The binder covers a surface of strands, loops and helix on a DUF982 domain-containing protein from Phyllobacterium, where hydrophobic side chains lie among many arginines and several acidic residues. The binder is an antibody Fv with a heavy chain (HC) and a light chain (LC). Every structure and binding outcome here comes from computation, not experiment.

Target sequence: MRRLRFESVTVETRHVGRYRVIASVDAAADFLAHDWPTEKGPIHLRARIACLDALENALSADEAREAFIEAAKESGILIRDDR

Starting design: VH: EVQLVESGAEVKKPGSSVKVSCKASGGTYTHYIDTWVRQAPGQGLEWVGGFLNIIGIPNYAQKFQGRVTITADESTSTAYMELTSLTSEDTAVYYCARVIHTAEELKYPWGQGTLVTVSS VL: DIQLTQSPSSLSASVGDRVTITCQASQDISFSLNWYQQKPGKAPNLLIYDADILKTGVPSRFRGSGSGTDFTFTISSLQPEDIATYYCQQGFETIYTFGQGTRLEIK

Structure prediction before any mutation:
Amino acid sequence: MRRLRFESVTVETRHVGRYRVIASVDAAADFLAHDWPTEKGPIHLRARIACLDALENALSADEAREAFIEAAKESGILIRDDR
Amino acid sequence: EVQLVESGAEVKKPGSSVKVSCKASGGTYTHYIDTWVRQAPGQGLEWVGGFLNIIGIPNYAQKFQGRVTITADESTSTAYMELTSLTSEDTAVYYCARVIHTAEELKYPWGQGTLVTVSS
Amino acid sequence: DIQLTQSPSSLSASVGDRVTITCQASQDISFSLNWYQQKPGKAPNLLIYDADILKTGVPSRFRGSGSGTDFTFTISSLQPEDIATYYCQQGFETIYTFGQGTRLEIK
Repeated sequence: MRRLRFESVTVETRHVGRYRVIASVDAAADFLAHDWPTEKGPIHLRARIACLDALENALSADEAREAFIEAAKESGILIRDDR
Repeated sequence: EVQLVESGAEVKKPGSSVKVSCKASGGTYTHYIDTWVRQAPGQGLEWVGGFLNIIGIPNYAQKFQGRVTITADESTSTAYMELTSLTSEDTAVYYCARVIHTAEELKYPWGQGTLVTVSS
Repeated sequence: DIQLTQSPSSLSASVGDRVTITCQASQDISFSLNWYQQKPGKAPNLLIYDADILKTGVPSRFRGSGSGTDFTFTISSLQPEDIATYYCQQGFETIYTFGQGTRLEIK
């Protein structure tokens, strides 16, 4: 299995108080497709496309990470380090 | 490289509490989980709980809910695990570990372990 | 909490043998499964993470595979220094669990 690693992103899950630490394009793609905890918006679709493009070497891992972050922001599940 | 050093061995009476410390040095990572794992003599590894630093909230194994408190002090780079209402079944080596997801690989340094003995 | 069941609980094998250990999760955990080696008196040591990725410096005779609920750890040619207890551990969400362990001995 091909895993393009990136600096981790932490998101909420369907289980309140539980989180996922996403550190690869493969993990991001799987979460977007199977484990997304809320309604899927248009930025969610863009993130899925970005992850597929990265797995085909048409986009960098960091660009897919940025798209994943934007989808997480749209759905209100991104955990930020702003303490 | 991150190194974890735990507090010294402890002998406790049943019904009391223990608090083990874990001091981190040698690295600067912004996202990690300070985790605690115990191992009773001759037994397997048992996850006790973890503290996700960016949220500031611990998660505990169901078995320990209500008896364990995991905290962290960022100013001293020290994590703590407190276990209350001790019984002889809590006799174990208590390891701290730090889970660090980096772009290169998963890093998972472990402390040396703290033996906690519960006897009358 | 997600339960992990390892099989077998113990085994003996000869140097050069292929060794296989399995780990079954109580729910789909994608590829979020790690394998650890623990030698007596030492802290556990991470060998494999995310089901099949060898940690830097781990000999290539160690391999992992699987996803979902069924995972396999293999030593392709057992060496004397591989005497240890092996654990699977899931990191799917921030509530972790370990399998019960597999004690490996050399005949």

Numbering runs sequentially along each chain. Binder residues carry HC or LC, and unprefixed residues belong to the target.

In the starting model, CDR-L3 lies along the strand bearing Y19 and R20, while CDR-H2 covers T10, Y19 and I79. CDR-H3 reaches R5, F6 and V21, CDR-L1 meets the helix at D26, A27 and D30, and CDR-L2 pairs with R3 and R5. Each variant is compared with its parent, the best design so far.

## Variant 1

Problem: What does HC L106D do in CDR-H3?

Solution: It is predicted to weaken binding greatly. The leucine only grazes R5, and the aspartate makes no lasting contact. Yet the pose shifts, taking HC I54 off T10 and I79, and HC I55 off Y19. The leucine may support the loop's shape, and it stays.

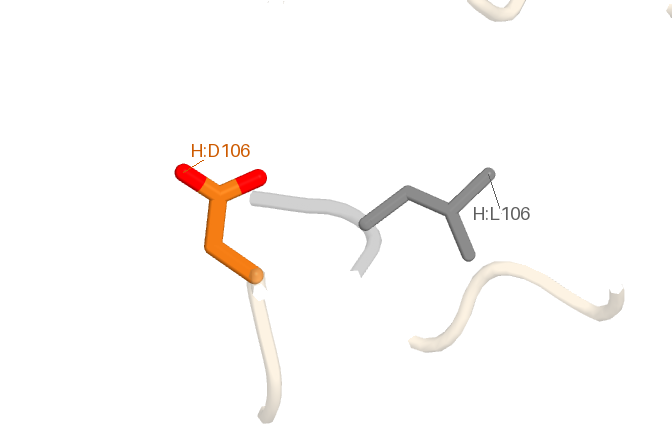
HC L106D (old side chain gray, new orange), with the parent laid onto the new pose and no target residue, blue in other close-ups, near enough to draw. The close-ups each come from a single predicted structure, whose polar contacts are dashed; some don't hold up in repeat predictions, and the text doesn't count them.

## Variant 2

Problem: How does LC S30G, in CDR-L1, affect the complex?

Solution: The substitution is predicted to destabilize it. Serine hydrogen-bonds to D30 on the target helix, and glycine has no side chain to do so. A new contact between HC I54 and R80 apparently does not compensate, and the parent stands.

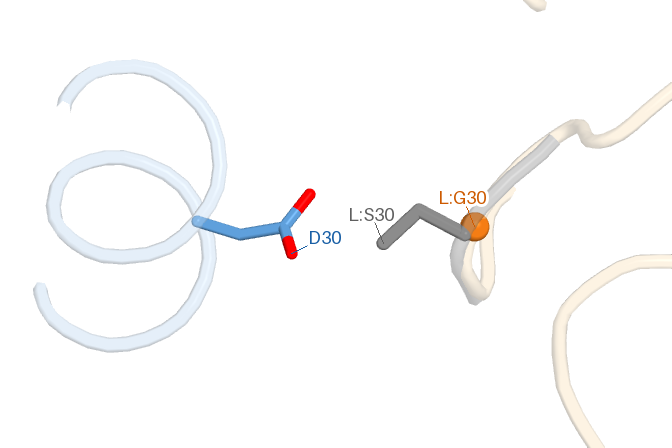
LC S30G beside target D30.

## Variant 3

Problem: What follows from HC T102N in CDR-H3?

Solution: This change is computed to be unfavorable and is dropped. Both residues hydrogen-bond to R5 through their backbone, so the contacts do not explain the difference.

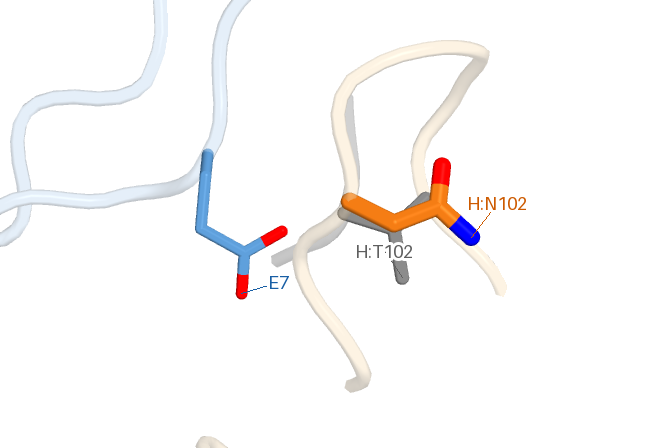
HC T102N with target E7.

## Variant 4

Problem: How does HC A103I + LC F31L + LC D52N fare, spanning CDR-H3, L1 and L2?

Solution: The set is predicted to destabilize the complex severely and is discarded. No reliable pose emerges. In the parent, HC A103 rests on F6, LC F31 lies against R3, D26 and A27, and LC D52 forms a salt bridge with R3. Added bulk, the missing ring or the lost charge could each contribute.

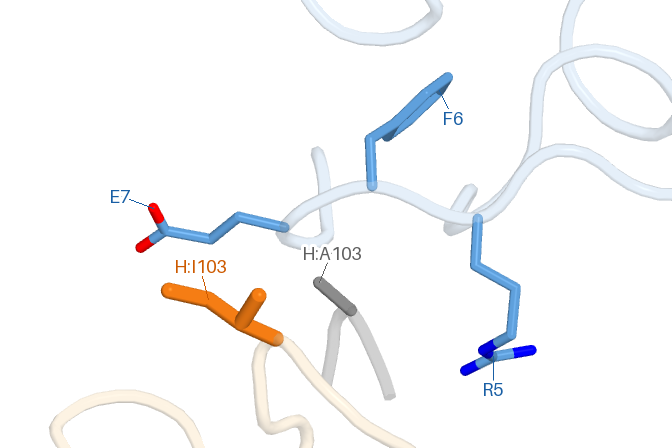
HC A103I near target R5, F6 and E7, with the variant laid onto the parent's pose.

## Variant 5

Problem: What is the effect of HC H31K in CDR-H1?

Solution: It is predicted to strengthen binding, and this variant becomes the parent. Histidine only brushes S8 and D81. Lysine forms a salt bridge with E7, hydrogen-bonds to the S8 backbone and lies against D81. Its reach and positive charge seem to suit these acidic loops, despite the like charge of nearby R65.

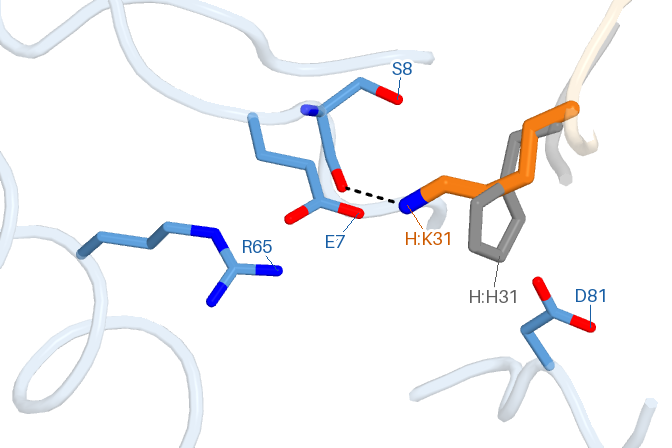
HC H31K among target E7, S8, R65 and D81.

## Variant 6

Problem: What happens with LC I53D in CDR-L2?

Solution: Binding is predicted to weaken, so the parent is retained. Aspartate replaces isoleucine's packing against R3 with a salt bridge to it. Elsewhere, however, HC K31 loses its E7 salt bridge and its D81 contact, which may outweigh the local gain.

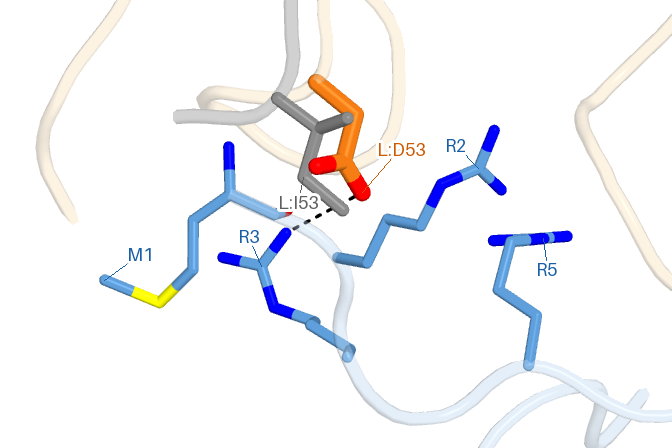
LC I53D with target M1, R2, R3 and R5.

## Variant 7

Problem: How does the complex respond to HC K31N in CDR-H1?

Solution: The substitution is computed to be strongly unfavorable. Shorter and uncharged, asparagine merely skims S8, giving up the E7 salt bridge, the S8 backbone hydrogen bond and the packing against D81. Polarity alone seems insufficient here, and lysine stays.

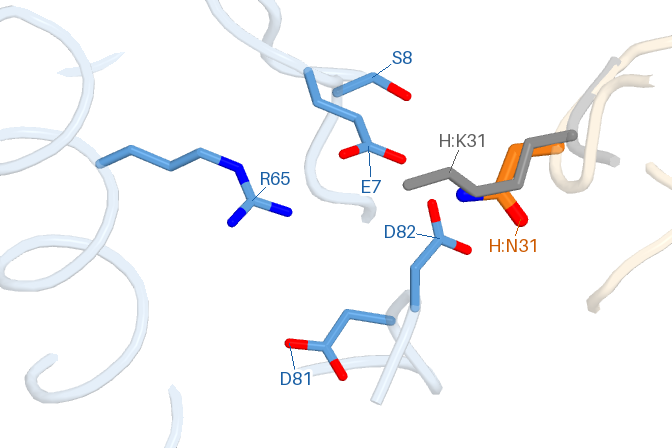
HC K31N with target E7, S8, R65 and D81.

## Variant 8

Problem: What comes of HC T102R + HC A103G + LC Y49F, in CDR-H3 and the LC framework?

Solution: Together they are predicted to weaken binding sharply, and none is kept. HC R102 loses the backbone hydrogen bond to R5 and only grazes E7. HC G103 lacks the methyl group that rested on F6, and LC F49 loses tyrosine's faint touch on R5. Their individual costs cannot be separated.

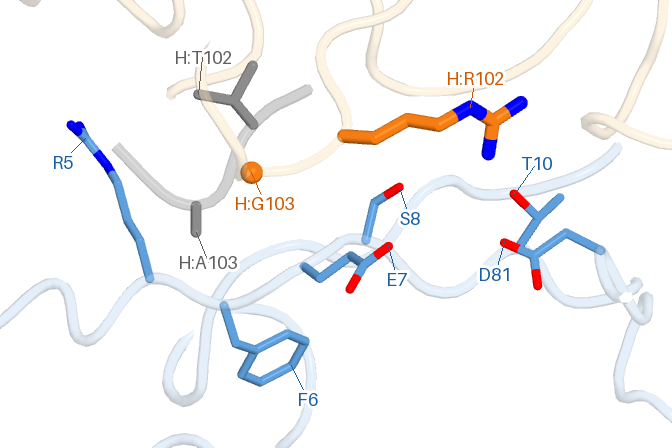
HC T102R + HC A103G near target R5, F6, E7 and S8.

## Variant 9

Problem: What does HC K31R do in CDR-H1?

Solution: It is predicted to destabilize the complex greatly, so lysine remains. The variant cannot be placed reliably, leaving no contacts to compare with lysine's at E7, S8 and D81. Arginine keeps the charge, but its broader head may fit poorly beside R65.

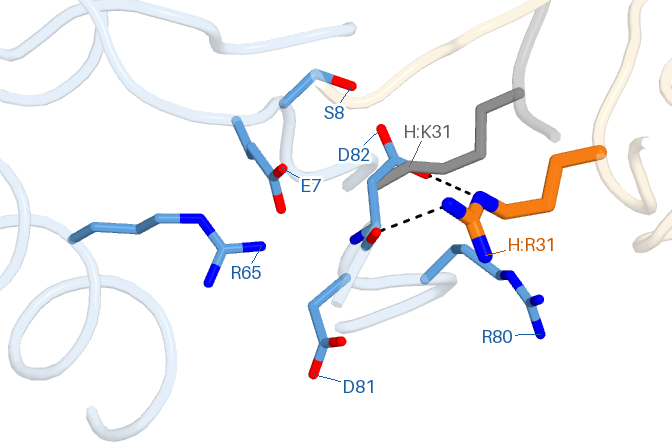
HC K31R with target E7, S8, R65 and D81.

## Variant 10

Problem: How does LC E93K, in CDR-L3, change binding?

Solution: A large weakening is predicted, and the parent stands. Glutamate lies against T13, R18 and R20 and forms a salt bridge with R18. The lysine variant has no dependable pose, plausibly because the two arginines repel another positive charge.

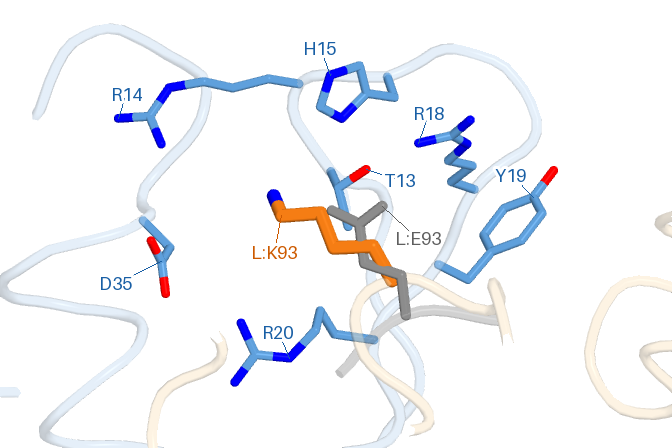
LC E93K near target T13, H15, R18 and R20, with the variant laid onto the parent's pose.

## Variant 11

Problem: What is the result of HC I54Y in CDR-H2?

Solution: Predicted binding is essentially unchanged, and the substitution is not adopted. Tyrosine still lies against T10 and adds a hydrogen bond to it, but leaves I79. HC I57 gains contact with Y19 while HC K31 loses its E7 salt bridge, so gains and losses may cancel.

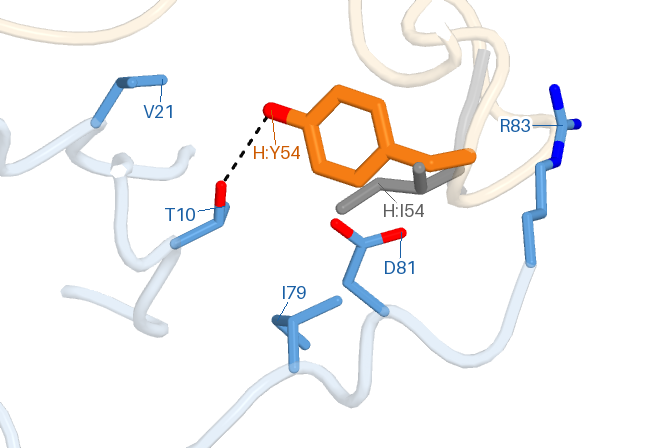
HC I54Y with target T10, V21 and I79.

## Variant 12

Problem: How does HC P58A fare in CDR-H2?

Solution: It is predicted to stabilize the complex and is carried forward. Neither proline nor alanine holds a contact with the target, but neighbouring HC I57 now settles against Y19. Removing proline's backbone constraint may let the loop adjust.

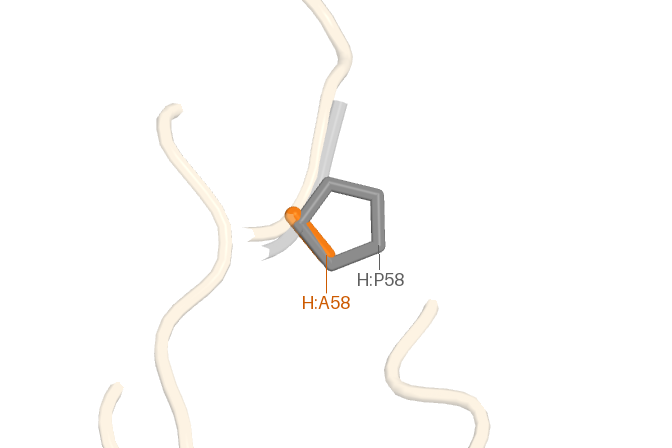
HC P58A, with no target residue near enough to draw.

## Variant 13

Problem: What follows from HC N59R + LC I53V + LC T94I, in CDR-H2, L2 and L3?

Solution: The combination is computed to be highly unfavorable and is set aside. It yields no trustworthy pose. In the parent, HC N59 hydrogen-bonds to the G17 backbone, LC I53 touches R2, and LC T94 bonds to the Y19 backbone through both its backbone and its hydroxyl. Disrupting those bonds is a possible cause, though no single substitution can be blamed.

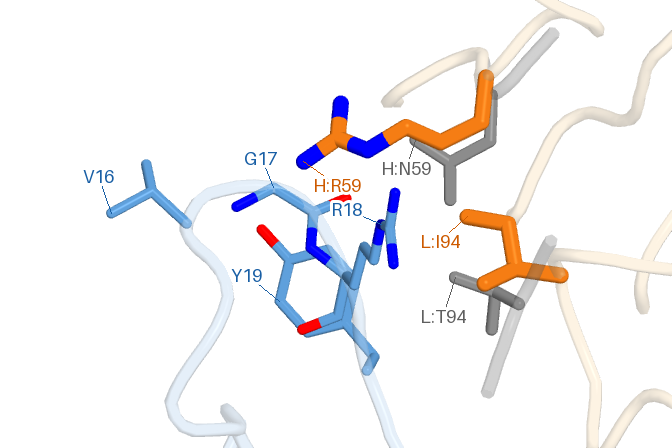
HC N59R + LC T94I near target G17, R18 and Y19, with the variant laid onto the parent's pose.

## Variant 14

Problem: What does HC E105Y do in CDR-H3?

Solution: It is predicted to weaken binding substantially, and glutamate stays. Glutamate has only a glancing contact with R5, while tyrosine holds none and the binder adopts a different pose. Direct contacts explain little here, though charge or loop shape may matter.

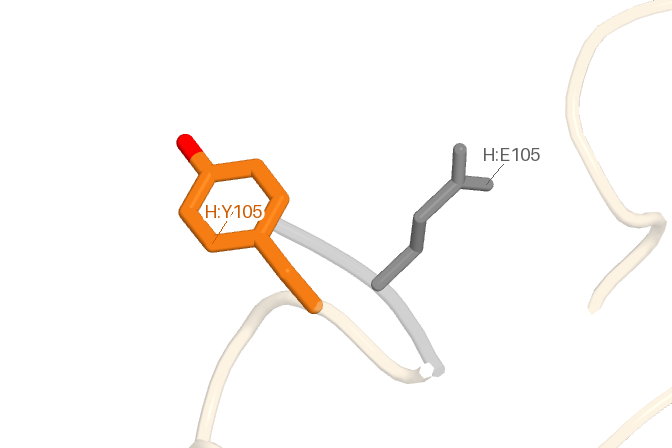
HC E105Y, with the parent laid onto the new pose and no target residue near enough to draw.

## Variant 15

Problem: How does LC T94M, in CDR-L3, affect the complex?

Solution: It is predicted to destabilize the complex and is dropped. Methionine lies against Y19 and V21 but loses threonine's hydrogen bonds to the Y19 backbone. HC N59 also releases G17, although HC N53 gains a backbone hydrogen bond to R83. This strand appears to favor a small polar partner over extra hydrophobic contact.

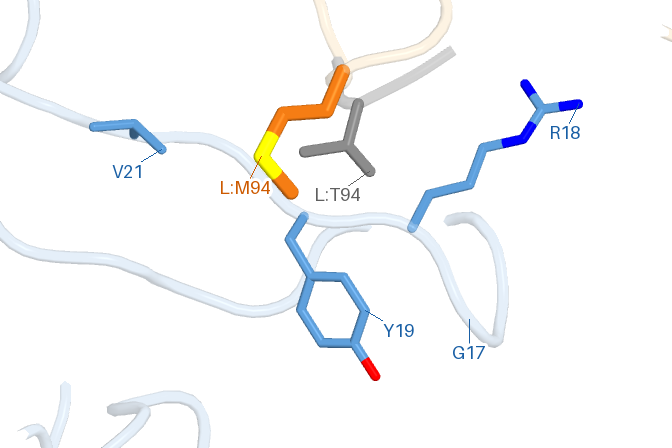
LC T94M with target G17, R18, Y19 and V21.

## Variant 16

Problem: What happens with LC S30D in CDR-L1?

Solution: The change is computed to be unfavorable, so serine remains. The hydrogen bond to target D30 disappears and the pose shifts, perhaps through repulsion between the acids. The new aspartate forms a salt bridge with R3 and hydrogen-bonds to S24 and the A23 backbone, and LC D28 also pairs with R3. Across the interface, however, HC K31 loses its bonds to E7 and S8, which may cost more than is gained.

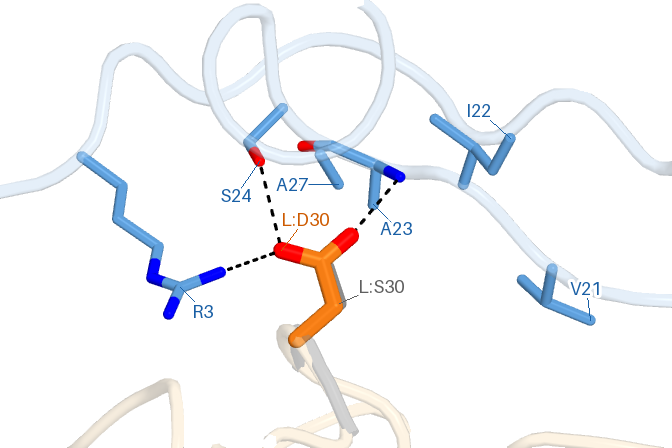
LC S30D near target R3, A23, S24 and A27, with the parent laid onto the new pose.

## Variant 17

Problem: How does HC N59Q + LC S30L + LC F31M fare, in CDR-H2 and L1?

Solution: Binding is predicted to be much weaker, and the parent is kept. HC Q59 preserves the bond to the G17 backbone, but LC L30 touches target D30 without a hydrogen bond. LC M31 only brushes R3, where phenylalanine covered R2, D26 and A27. LC T94 also loses its side-chain bond to Y19. The CDR-L1 losses are plausible causes, but they are not isolated.

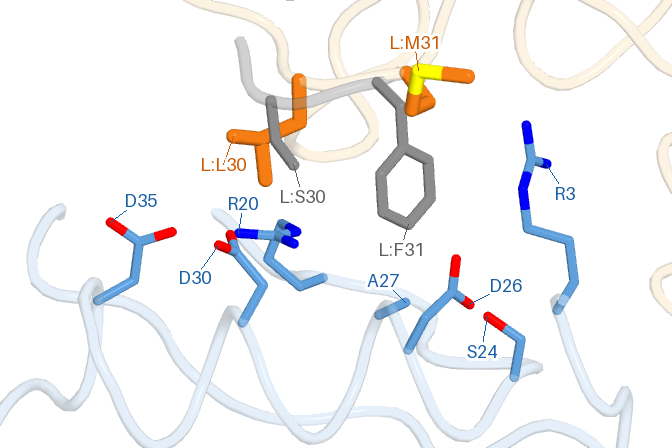
LC S30L + LC F31M with target R3, D26, A27 and D30.

## Variant 18

Problem: What comes of HC G56R + LC S32L + LC I53D, in CDR-H2, L1 and L2?

Solution: The set is predicted to strengthen binding and is carried forward. HC R56, like the glycine, has no lasting target contact. LC L32 newly grazes R20, and LC D53 trades packing against R2 for light contact with M1, R2 and R3. HC H101 gains A23, while HC I57 leaves Y19. These small changes do not clearly explain the gain. LC I53D alone is computed to be unfavorable in an earlier parent, so it may either depend on context or be offset by its companions.

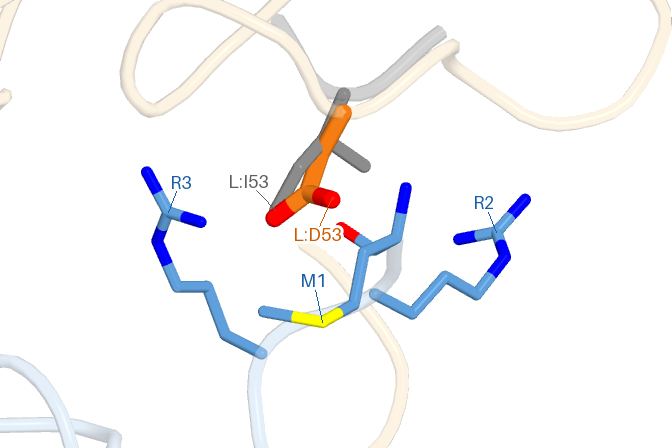
LC I53D beside target M1, R2 and R3.

## What this target wants from a binder

Variant 18 is the best design overall. It carries HC H31K + HC G56R + HC P58A + LC S32L + LC I53D and is predicted to bind far more strongly than the start, with a confidently modelled interface.

Final design: VH: EVQLVESGAEVKKPGSSVKVSCKASGGTYTKYIDTWVRQAPGQGLEWVGGFLNIIRIANYAQKFQGRVTITADESTSTAYMELTSLTSEDTAVYYCARVIHTAEELKYPWGQGTLVTVSS VL: DIQLTQSPSSLSASVGDRVTITCQASQDISFLLNWYQQKPGKAPNLLIYDADDLKTGVPSRFRGSGSGTDFTFTISSLQPEDIATYYCQQGFETIYTFGQGTRLEIK

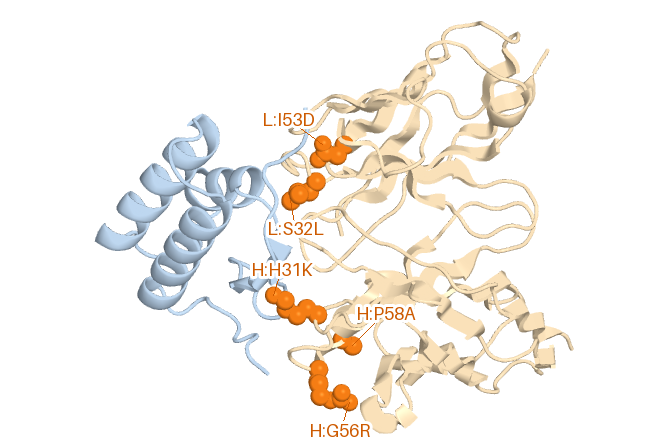
The whole final complex, with the target pale blue, the binder pale orange and side chains that differ from the start as orange spheres.

The predictions favor charges matched to each patch. HC 31 calls for lysine facing E7 and D81, with histidine, asparagine and even arginine faring worse. LC E93 suits the site between R18 and R20, and the final model keeps LC D50 and LC D52 paired with R5 and R3.

They also favor small hydroxyl side chains: serine at LC 30 for target D30, and threonine at LC 94 for the Y19 backbone. Threonine is preferred to asparagine at HC 102. Hydrophobic contact comes from HC L52, HC I54 and HC I55 across T10, Y19 and I79, with tyrosine tolerated at HC 54. HC A103 on F6 and LC F31 on the helix look worth keeping, although they are changed only in combinations.

On these predictions, avoid a positive charge at LC 93, the loss of those hydroxyls, and new salt bridges that come at the expense of HC K31's contacts. Treat positions with little target contact carefully too: alanine at HC 58 is computed to be favorable, whereas tyrosine at HC 105 and aspartate at HC 106 move the pose and are computed to be strongly unfavorable.